The target is a UPF0175 family protein from Verrucomicrobiaceae, or possibly one domain of it.

Target sequence: MILTLPDIPDLPAADLRLELACGLYASRKLARGRAADVAGIDENQFEKELQSRGITNGYSTDDLDADLAALNELLAR

Starting nanobody, numbered sequentially along the chain: DVQLVESGGGLVQPGGSLRLSCAASESISSFHLMAWYRQGPGEQRELVAVITSGGSTNYADSVKGRFTISRDNAKNMVYLLMSNLRPEDTAVYYCNRLFGGPWGQGTQVTVSS

Computed backbone of the complex, before any changes:
């Protein structure tokens, strides 16, 4: 999977990758290990980030795709 | 588990203003992207505003200049100030983290003369 991430001036790319990685895991697109690779952190650290966010059911692959498209559209202007 | 509860919706005349509130049950200071979405009748949920942990904001073209997103990390609150409301703004409004998190029940905003 190749993801094009927008540049957000006051948000480091690593922080954006972490939020996206949480979404990829929550939507079941990626297993925990692969999602941690996207975030660029080890699996134990990623598990702590998931815990702090209360990752549960209710976020779908359609939600993820819509969020990515909408974020890119917002930032293109 | 983090819960987000939206409030502040209501019936308002065109040109009016409302402030929506989003109360989080736990700290949101580490959530790098918080957002407001809306879903109108028969429509898909759309992203209307995003705020970063650093305070930068971005808006959909349909609301730019009229809506202001803000956050208060100390109070675990996210706000959406809506001005110059139009009938097209009628929707259920939802607060969430971008890229995840559970959806709340939302708060209904109805703009009608």
């Amino acid at each position: 999977m190749i993801l094009t991430l927008p540049d957000i001036p006051d948000l480091p790319a690593a922080d954006l990758r972490l939020e996206l990685a949480c979404g990829l895991y929550a939507s079941r697109k990626l297993a925990r290990g692969r999602a941690a690779d996207v975030a660029g952190i080890d699996e134990n650290q990623f598990e702590k980030e998931l815990q702090s966010r209360g990752i549960t059911n209710g976020y779908s692959t359609d939600d993820l795709d819509a969020d990515l498209a909408a974020l890119n559209e917002l930032l293109a202007r | 588990d983090v819960q987000l509860v939206e409030s502040g919706g209501g019936l308002v005349q065109p040109g009016g203003s409302l402030r929506l509130s989003c109360a989080a049950s736990e700290s949101i200071s580490s959530f790098h992207l918080m957002a407001w979405y809306r879903q109108g009748p028969g429509e898909q949920r759309e992203l209307v505003a995003v705020i970063t942990s650093g305070g930068s904001t971005n808006y959909a073209d349909s609301v730019k200049g009229r809506f202001t997103i803000s956050r208060d990390n100390a109070k675990n609150m996210v706000y959406l100030l809506m001005s110059n409301l139009r009938p097209e703004d009628t929707a259920v409004y939802y607060c969430n983290r971008l890229f995840g998190g559970p959806w709340g029940q939302g708060t209904q905003v109805t703009v009608s003369s």

All structures and effects described here are predicted by computation, and no binding has been measured.

The first round changes the binder's His32 to Phe and Phe99 to Tyr. Predicted affinity falls sharply, and the variant cannot be placed reliably. In the parent sequence, His32 in CDR1 lies against target Leu11, Asp15 and Glu19. Phe99 in CDR3 nestles among target Glu19, Leu20, Leu64, Asp67, Leu68 and Leu71, a leucine-rich site that may resist an added hydroxyl.

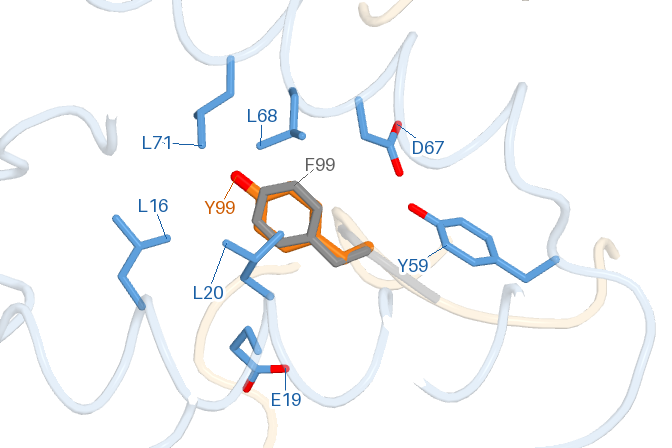
Phe99 to Tyr is overlaid on the parent pose near target Leu20, Asp67 and Leu71, with the old side chain gray, the new one orange and target residues blue. The close-ups each come from a single predicted structure, whose polar contacts are dashed; the discussion ignores those that don't recur across predictions.

Round 2 substitutes Leu98 to Ala and Gly100 to Ile in CDR3. The predicted loss is large, with no dependable pose. Leu98 normally rests on target Asp67 and Leu71, while Gly100 only grazes Tyr59 and Asp67. Alanine may leave a gap, or isoleucine may crowd the loop.

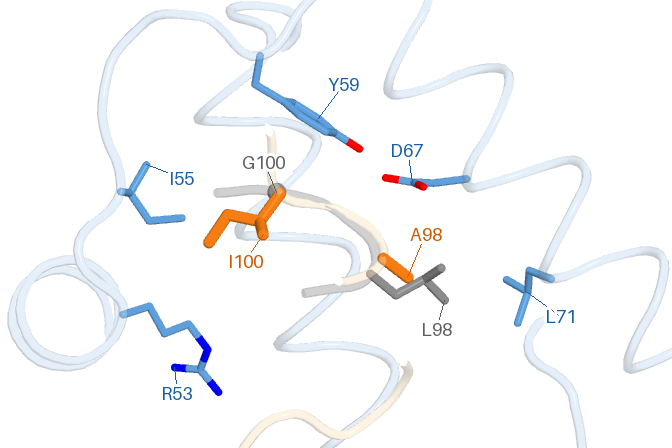
Leu98 to Ala and Gly100 to Ile are shown with target Tyr59, Asp67 and Leu71.

Round 3 combines Asn58 to Gln, Phe99 to Lys and Pro102 to Thr. The predicted effect is strongly negative, and the pose is again uncertain. Asn58 in CDR2 meets target Leu74 and Leu75 in the parent, and Pro102 has no consistent partner. Putting a charge among the leucines around position 99 is a plausible cause.

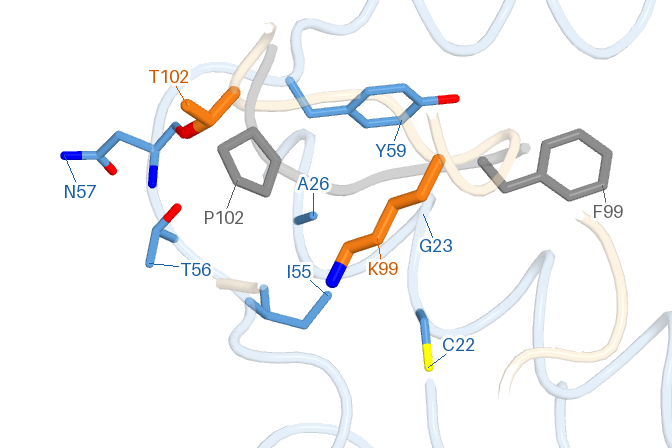
Phe99 to Lys and Pro102 to Thr are overlaid on the parent pose near target Gly23, Ile55 and Tyr59.

Round 4 changes Asn58 to Gly and Arg97 to Ala. Predicted affinity rises, and this variant becomes the parent sequence. Glycine largely withdraws from target Leu74 and Leu75, removing a polar amide from a hydrophobic surface. Alanine in CDR3 gives up both packing and possible charge repulsion with target Arg53. Elsewhere, binder Leu33 gains contact with target Leu71, Ser56 with Pro9, and Phe99 with Gly23, while Leu98 leaves Leu71. Either substitution could be responsible.

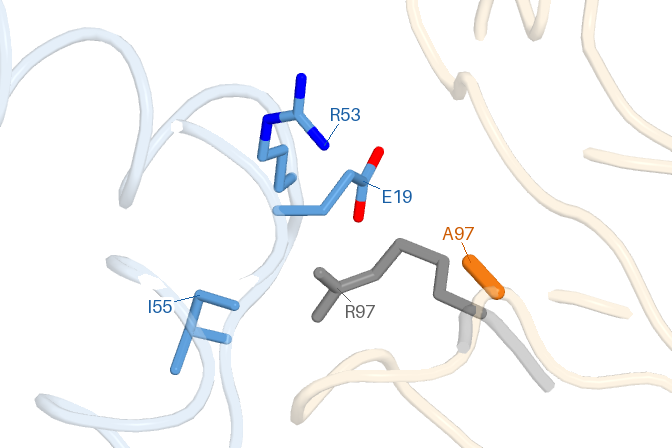
Arg97 to Ala is shown with target Glu19, Arg53 and Ile55.

Round 5 introduces His32 to Gln and Thr57 to Pro. Predicted affinity is essentially unchanged, so the parent stays. Glutamine covers target Leu11, Asp15 and Glu19 as histidine does, though without the backbone hydrogen bond to Glu19. Position 57 in CDR2 only skims the target, and neighbouring Ser56 loses its hydrogen bond to the target's Pro9 backbone.

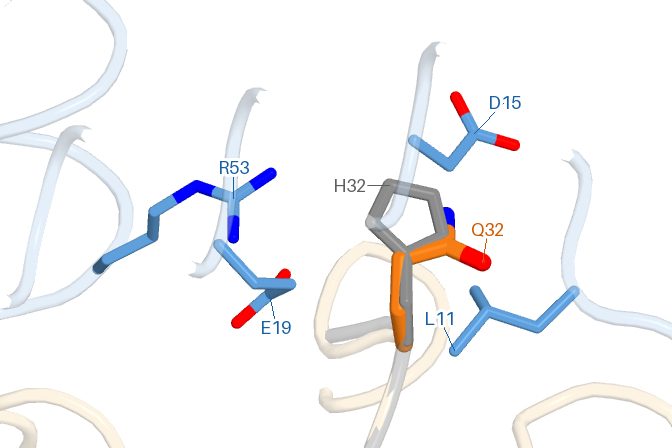
His32 to Gln is shown with target Leu11, Asp15 and Glu19.

Round 6 tests His32 to Gln and Thr57 to Pro together with Tyr59 to Asn. The predicted effect is neutral, and none is kept. The contacts resemble those of round 5. Binder position 59 in CDR2 only brushes target Leu74 with either side chain, so its aromatic ring appears dispensable.

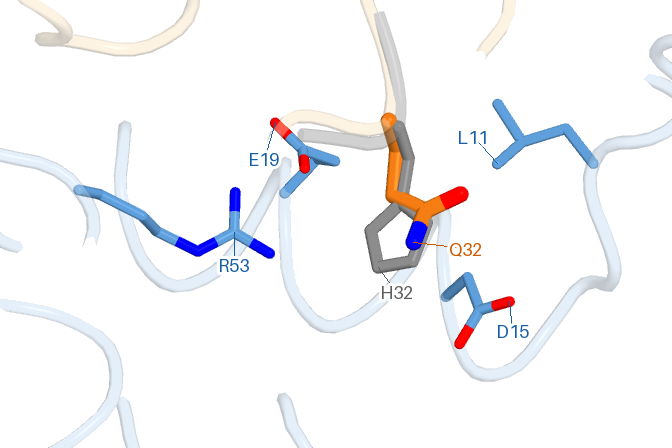
His32 to Gln appears beside target Leu11, Asp15, Glu19 and Arg53.

Round 7 substitutes Val50 to Tyr and Phe99 to Trp. A large predicted loss follows, with no trustworthy pose. Val50 in CDR2 sits against target Leu74 and Leu75 in the parent. Both substitutions add bulk where the surfaces already meet, so either may overfill its site.

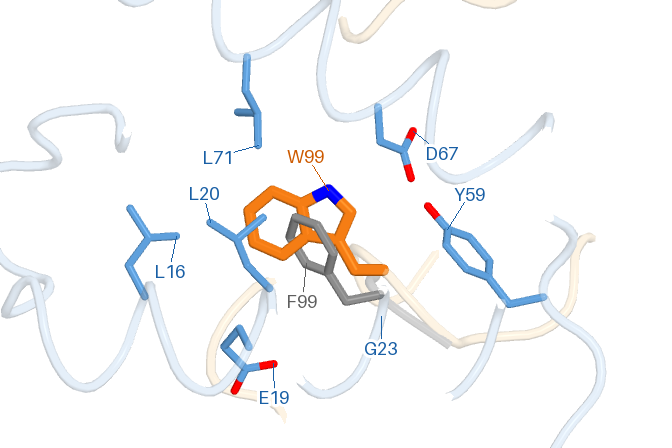
Phe99 to Trp is shown with target Leu20, Gly23, Asp67 and Leu71.

Round 8 brings Gly58 to Ala, Phe99 to Tyr and Gly100 to Ser. Predicted affinity falls steeply, and the placement is unresolved. Tyrosine at 99 recurs from round 1, strengthening the suspicion against it. However, the parent's Gly100 hydrogen-bonds through its backbone to target Thr56, and serine could disturb that geometry.

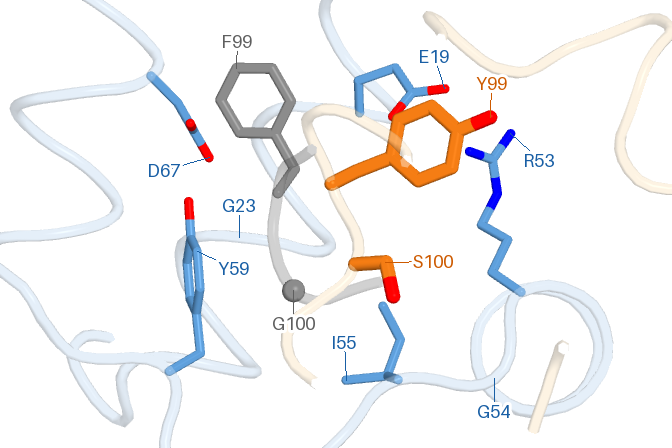
Phe99 to Tyr and Gly100 to Ser are overlaid on the parent pose near target Glu19, Tyr59 and Asp67.

Round 9 alters CDR2 with Thr52 to Glu, Ser56 to Met and Thr57 to Pro. The predicted effect is negative. Thr52 hydrogen-bonds to the backbone of target Asp10 and contacts Leu11 and Leu75, whereas glutamate brings a like charge near Asp10. Methionine lies on target Ile8 and Pro9 but forfeits serine's hydrogen bonds to Pro9 and Asp10. This acidic loop seems to prefer small hydroxyl-bearing partners.

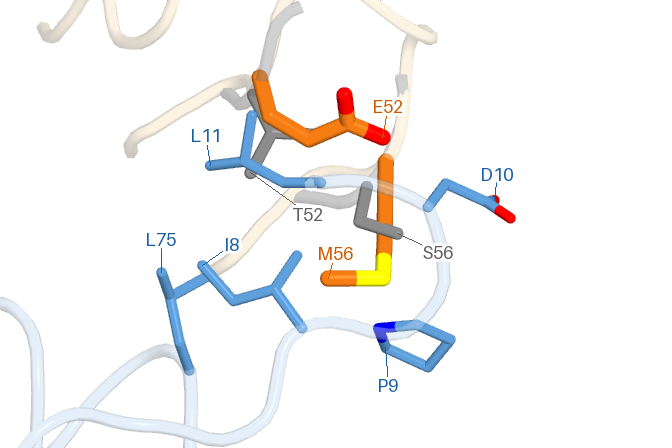
Thr52 to Glu and Ser56 to Met are shown with target Ile8, Pro9 and Asp10.

Round 10 makes the substitutions His32 to Ser, Thr52 to Ile and Gly55 to His. Predicted affinity falls. Serine retains target Glu19 but no longer reaches Leu11 or Asp15. Isoleucine contacts target Ile8, Asp10 and Leu11 without threonine's hydrogen bond, and position 55 remains peripheral. Reduced coverage at 32 and lost polar pairing at 52 may both contribute.

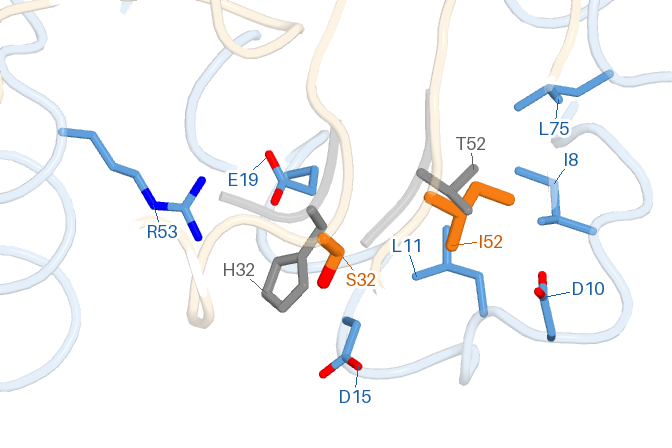
His32 to Ser and Thr52 to Ile are shown with target Asp10, Leu11, Asp15 and Glu19.

Round 11 changes His32 to Pro, Gly58 to Glu and Tyr59 to Met. The result is a large predicted loss. Proline keeps histidine's neighbours but lacks its backbone hydrogen bond to target Glu19, and methionine hardly engages. Glutamate presses a charge against target Leu74 and Leu75, which is probably costly. Binder Leu33 and Ser56 also lose the contacts gained in round 4.

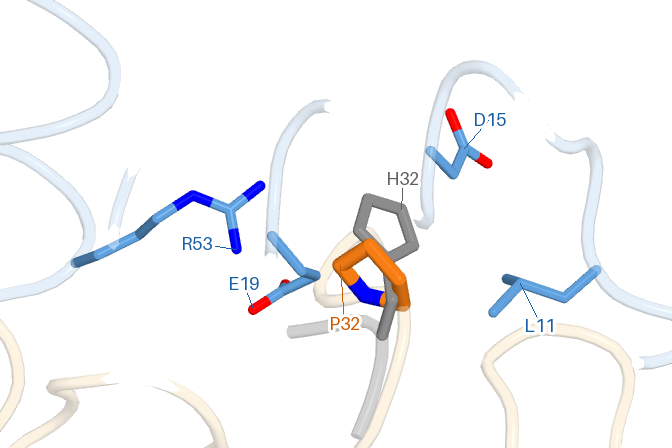
His32 to Pro is shown with target Leu11, Asp15 and Glu19.

Round 12 combines Ser53 to Arg, Ser56 to Asp and Tyr59 to Ile. The predicted effect is negative. Arginine finds no lasting partner, and isoleucine stays at the fringe of target Leu74. Aspartate keeps a backbone hydrogen bond to target Asp10 but loses Pro9 and sets two carboxylates close together, suggesting repulsion as in round 9.

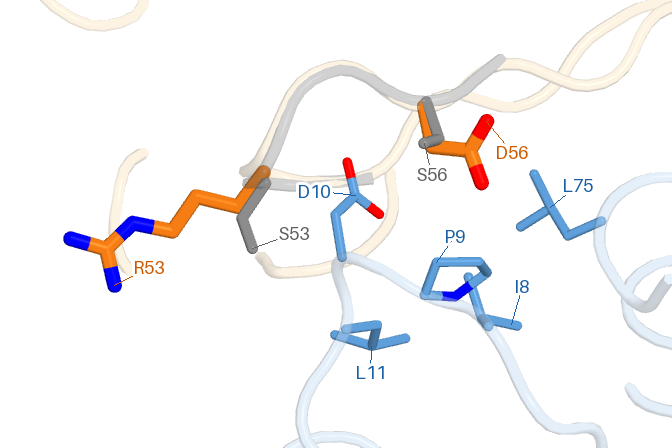
Ser53 to Arg and Ser56 to Asp are shown with target Pro9, Asp10 and Leu11.

Round 13 introduces Leu98 to Phe, Phe99 to Trp and Pro102 to Tyr. Predicted affinity falls heavily, and no reliable pose emerges. Pro102 is marginal in the parent, but Leu98 and Phe99 both lie against target Asp67, where larger rings may not fit.

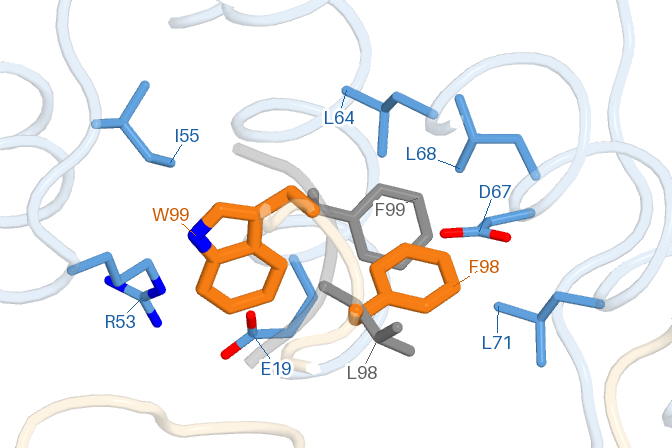
Leu98 to Phe and Phe99 to Trp are shown with target Leu64, Asp67, Leu68 and Leu71.

Round 14 substitutes His32 to Gln, Tyr59 to Asn and Ala97 to Arg. There is a predicted gain, and the variant becomes the parent sequence. Glutamine now hydrogen-bonds to target Asp15, while asparagine remains peripheral. Arg97 again lies against target Arg53 despite their like charges, and binder Pro102 settles on target Gly54. Binder Phe31 and Ser56 lose contact with Arg53 and Pro9, respectively.

The substitutions at 32 and 59 gave no gain alongside Pro57 in round 6, so their value may depend on context. Since both removing and restoring Arg97 accompany gains, relief of repulsion is a doubtful explanation for round 4.

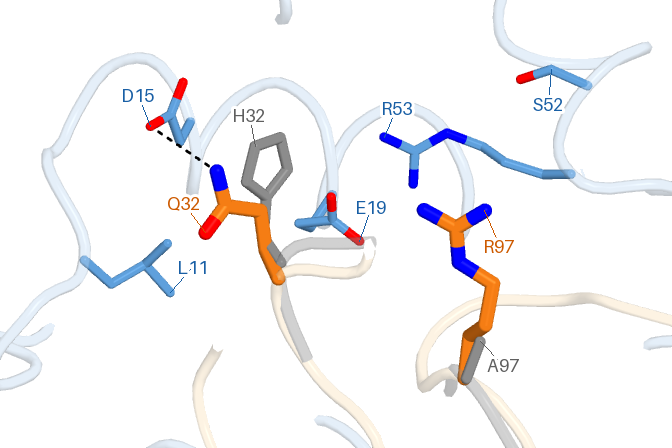
His32 to Gln and Ala97 to Arg are shown with target Asp15, Glu19 and Arg53.

Round 15 changes Gln32, Phe99 and Pro102 each to Asn. The predicted loss is large, and the binder adopts a different pose. Asn99 merely grazes target Ala70, Asn102 loses Gly54, and Asn32 shifts to Glu19, Asp67 and Leu71. The rearrangement suggests that the phenyl ring anchors the original orientation.

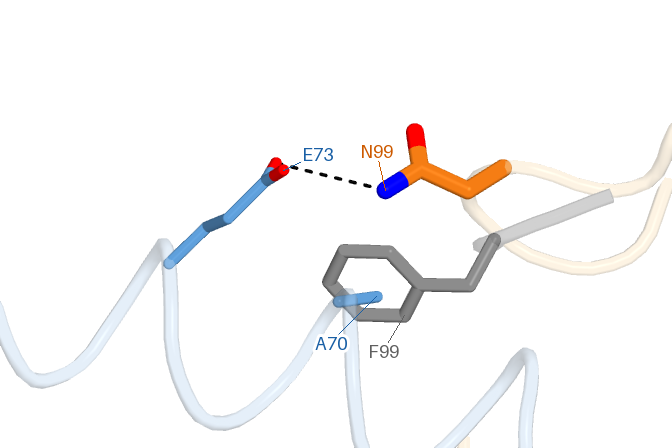
Phe99 to Asn is shown near target Ala70 and Glu73, with the old binder overlaid on the new pose.

Round 16 brings Gly54 to Ser, Ser56 to Gly and Leu98 to Thr. Predicted affinity falls markedly. Position 54 stays marginal, but Gly56 gives up the hydrogen bond to target Asp10 and Thr98 no longer rests on Asp67. Binder Gln32 also slips off target Glu19, so all three CDRs lose contacts.

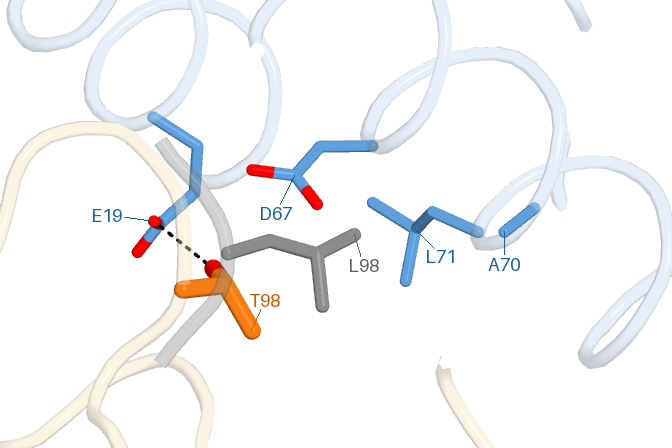
Leu98 to Thr is shown with target Glu19, Asp67 and Leu71.

Round 17 tests Ser53 to Thr, Arg97 to Ser and Leu98 to Ile. The predicted effect is strongly negative, with the pose left uncertain. Ser53 scarcely meets target Asp10, and position 97 has already accepted a small residue. Suspicion therefore falls on position 98, where leucine's particular shape may matter beside target Asp67.

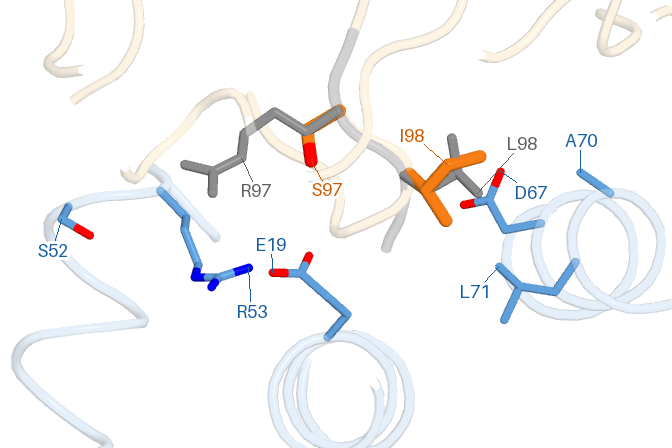
Arg97 to Ser and Leu98 to Ile are overlaid on the parent pose near target Arg53, Asp67 and Leu71.

Round 18 combines Gln32 to Asn, Gly58 to Val and Gly101 to Leu. A large predicted loss results. The shorter amide hydrogen-bonds to target Glu19 instead of Asp15, valine meets Leu74, and leucine makes only glancing contacts. Binder Val50 and Thr52 lose target Leu75, and Leu33 loses Leu71, suggesting that added bulk pushes this helix away.

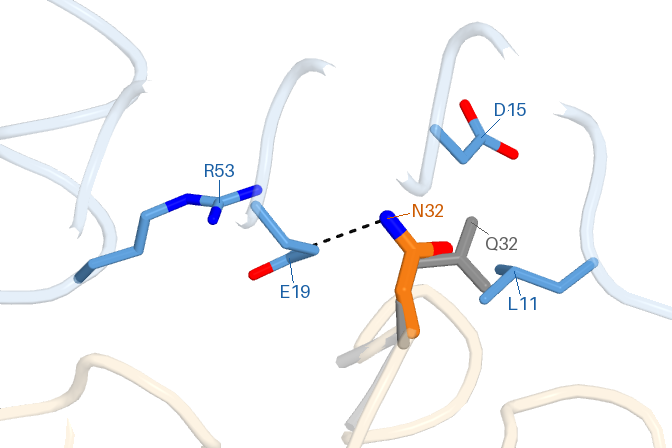
Gln32 to Asn is shown with target Leu11, Asp15 and Glu19.

Round 19 substitutes Val50 to Met, Gly54 to Ser and Gly101 to Asp. Predicted affinity falls sharply, and the complex cannot be modelled with confidence. Methionine may be too long for valine's place against target Leu74 and Leu75. Both glycines have little contact in the parent, but replacing them could restrict their loops.

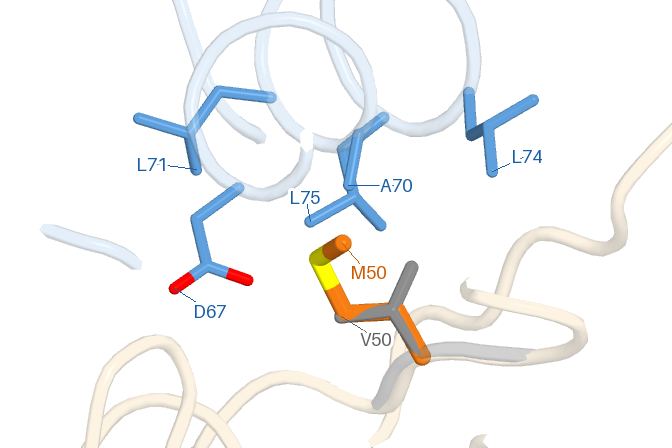
Val50 to Met is overlaid on the parent pose near target Leu71, Leu74 and Leu75.

The best design comes from round 14 and differs from the start by His32 to Gln, Asn58 to Gly and Tyr59 to Asn. Its predicted affinity is far higher than the starting design's, and its interface is modelled confidently.

Final sequence: DVQLVESGGGLVQPGGSLRLSCAASESISSFQLMAWYRQGPGEQRELVAVITSGGSTGNADSVKGRFTISRDNAKNMVYLLMSNLRPEDTAVYYCNRLFGGPWGQGTQVTVSS

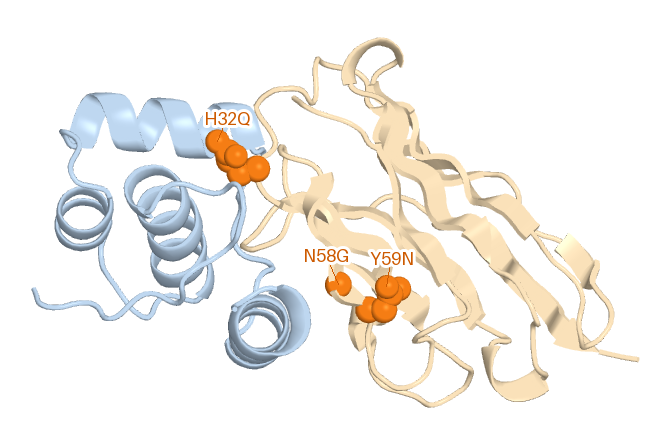
The final complex shows the target in pale blue and the binder in pale orange, with side chains that differ from the start as orange spheres.

For this target, the predictions favor a closely fitted hydrophobic centre. Binder Phe99 sits among target Leu20, Leu64, Leu68 and Leu71, with Leu98 beside Asp67. Every variant replacing either brings a large predicted loss, although each also carries other substitutions. Binder Leu33 extends this surface to target Leu11 and Leu71, while compact Val50 and glycine at 58 suit the region around Leu74 and Leu75.

Around that centre, the predictions favor polar partners for the target's acids: Gln32 for Asp15, Ser56 for Asp10, and the unvaried framework residues Tyr37 and Arg45 for Asp67 and Asp63. Threonine is preferred at binder position 52, whereas 59 and 97 allow more variation. The predictions argue against acidic side chains near target Asp10, charges against its leucines, extra bulk at binder positions 50, 58 and 99, and replacement of the CDR3 glycines at 100 and 101.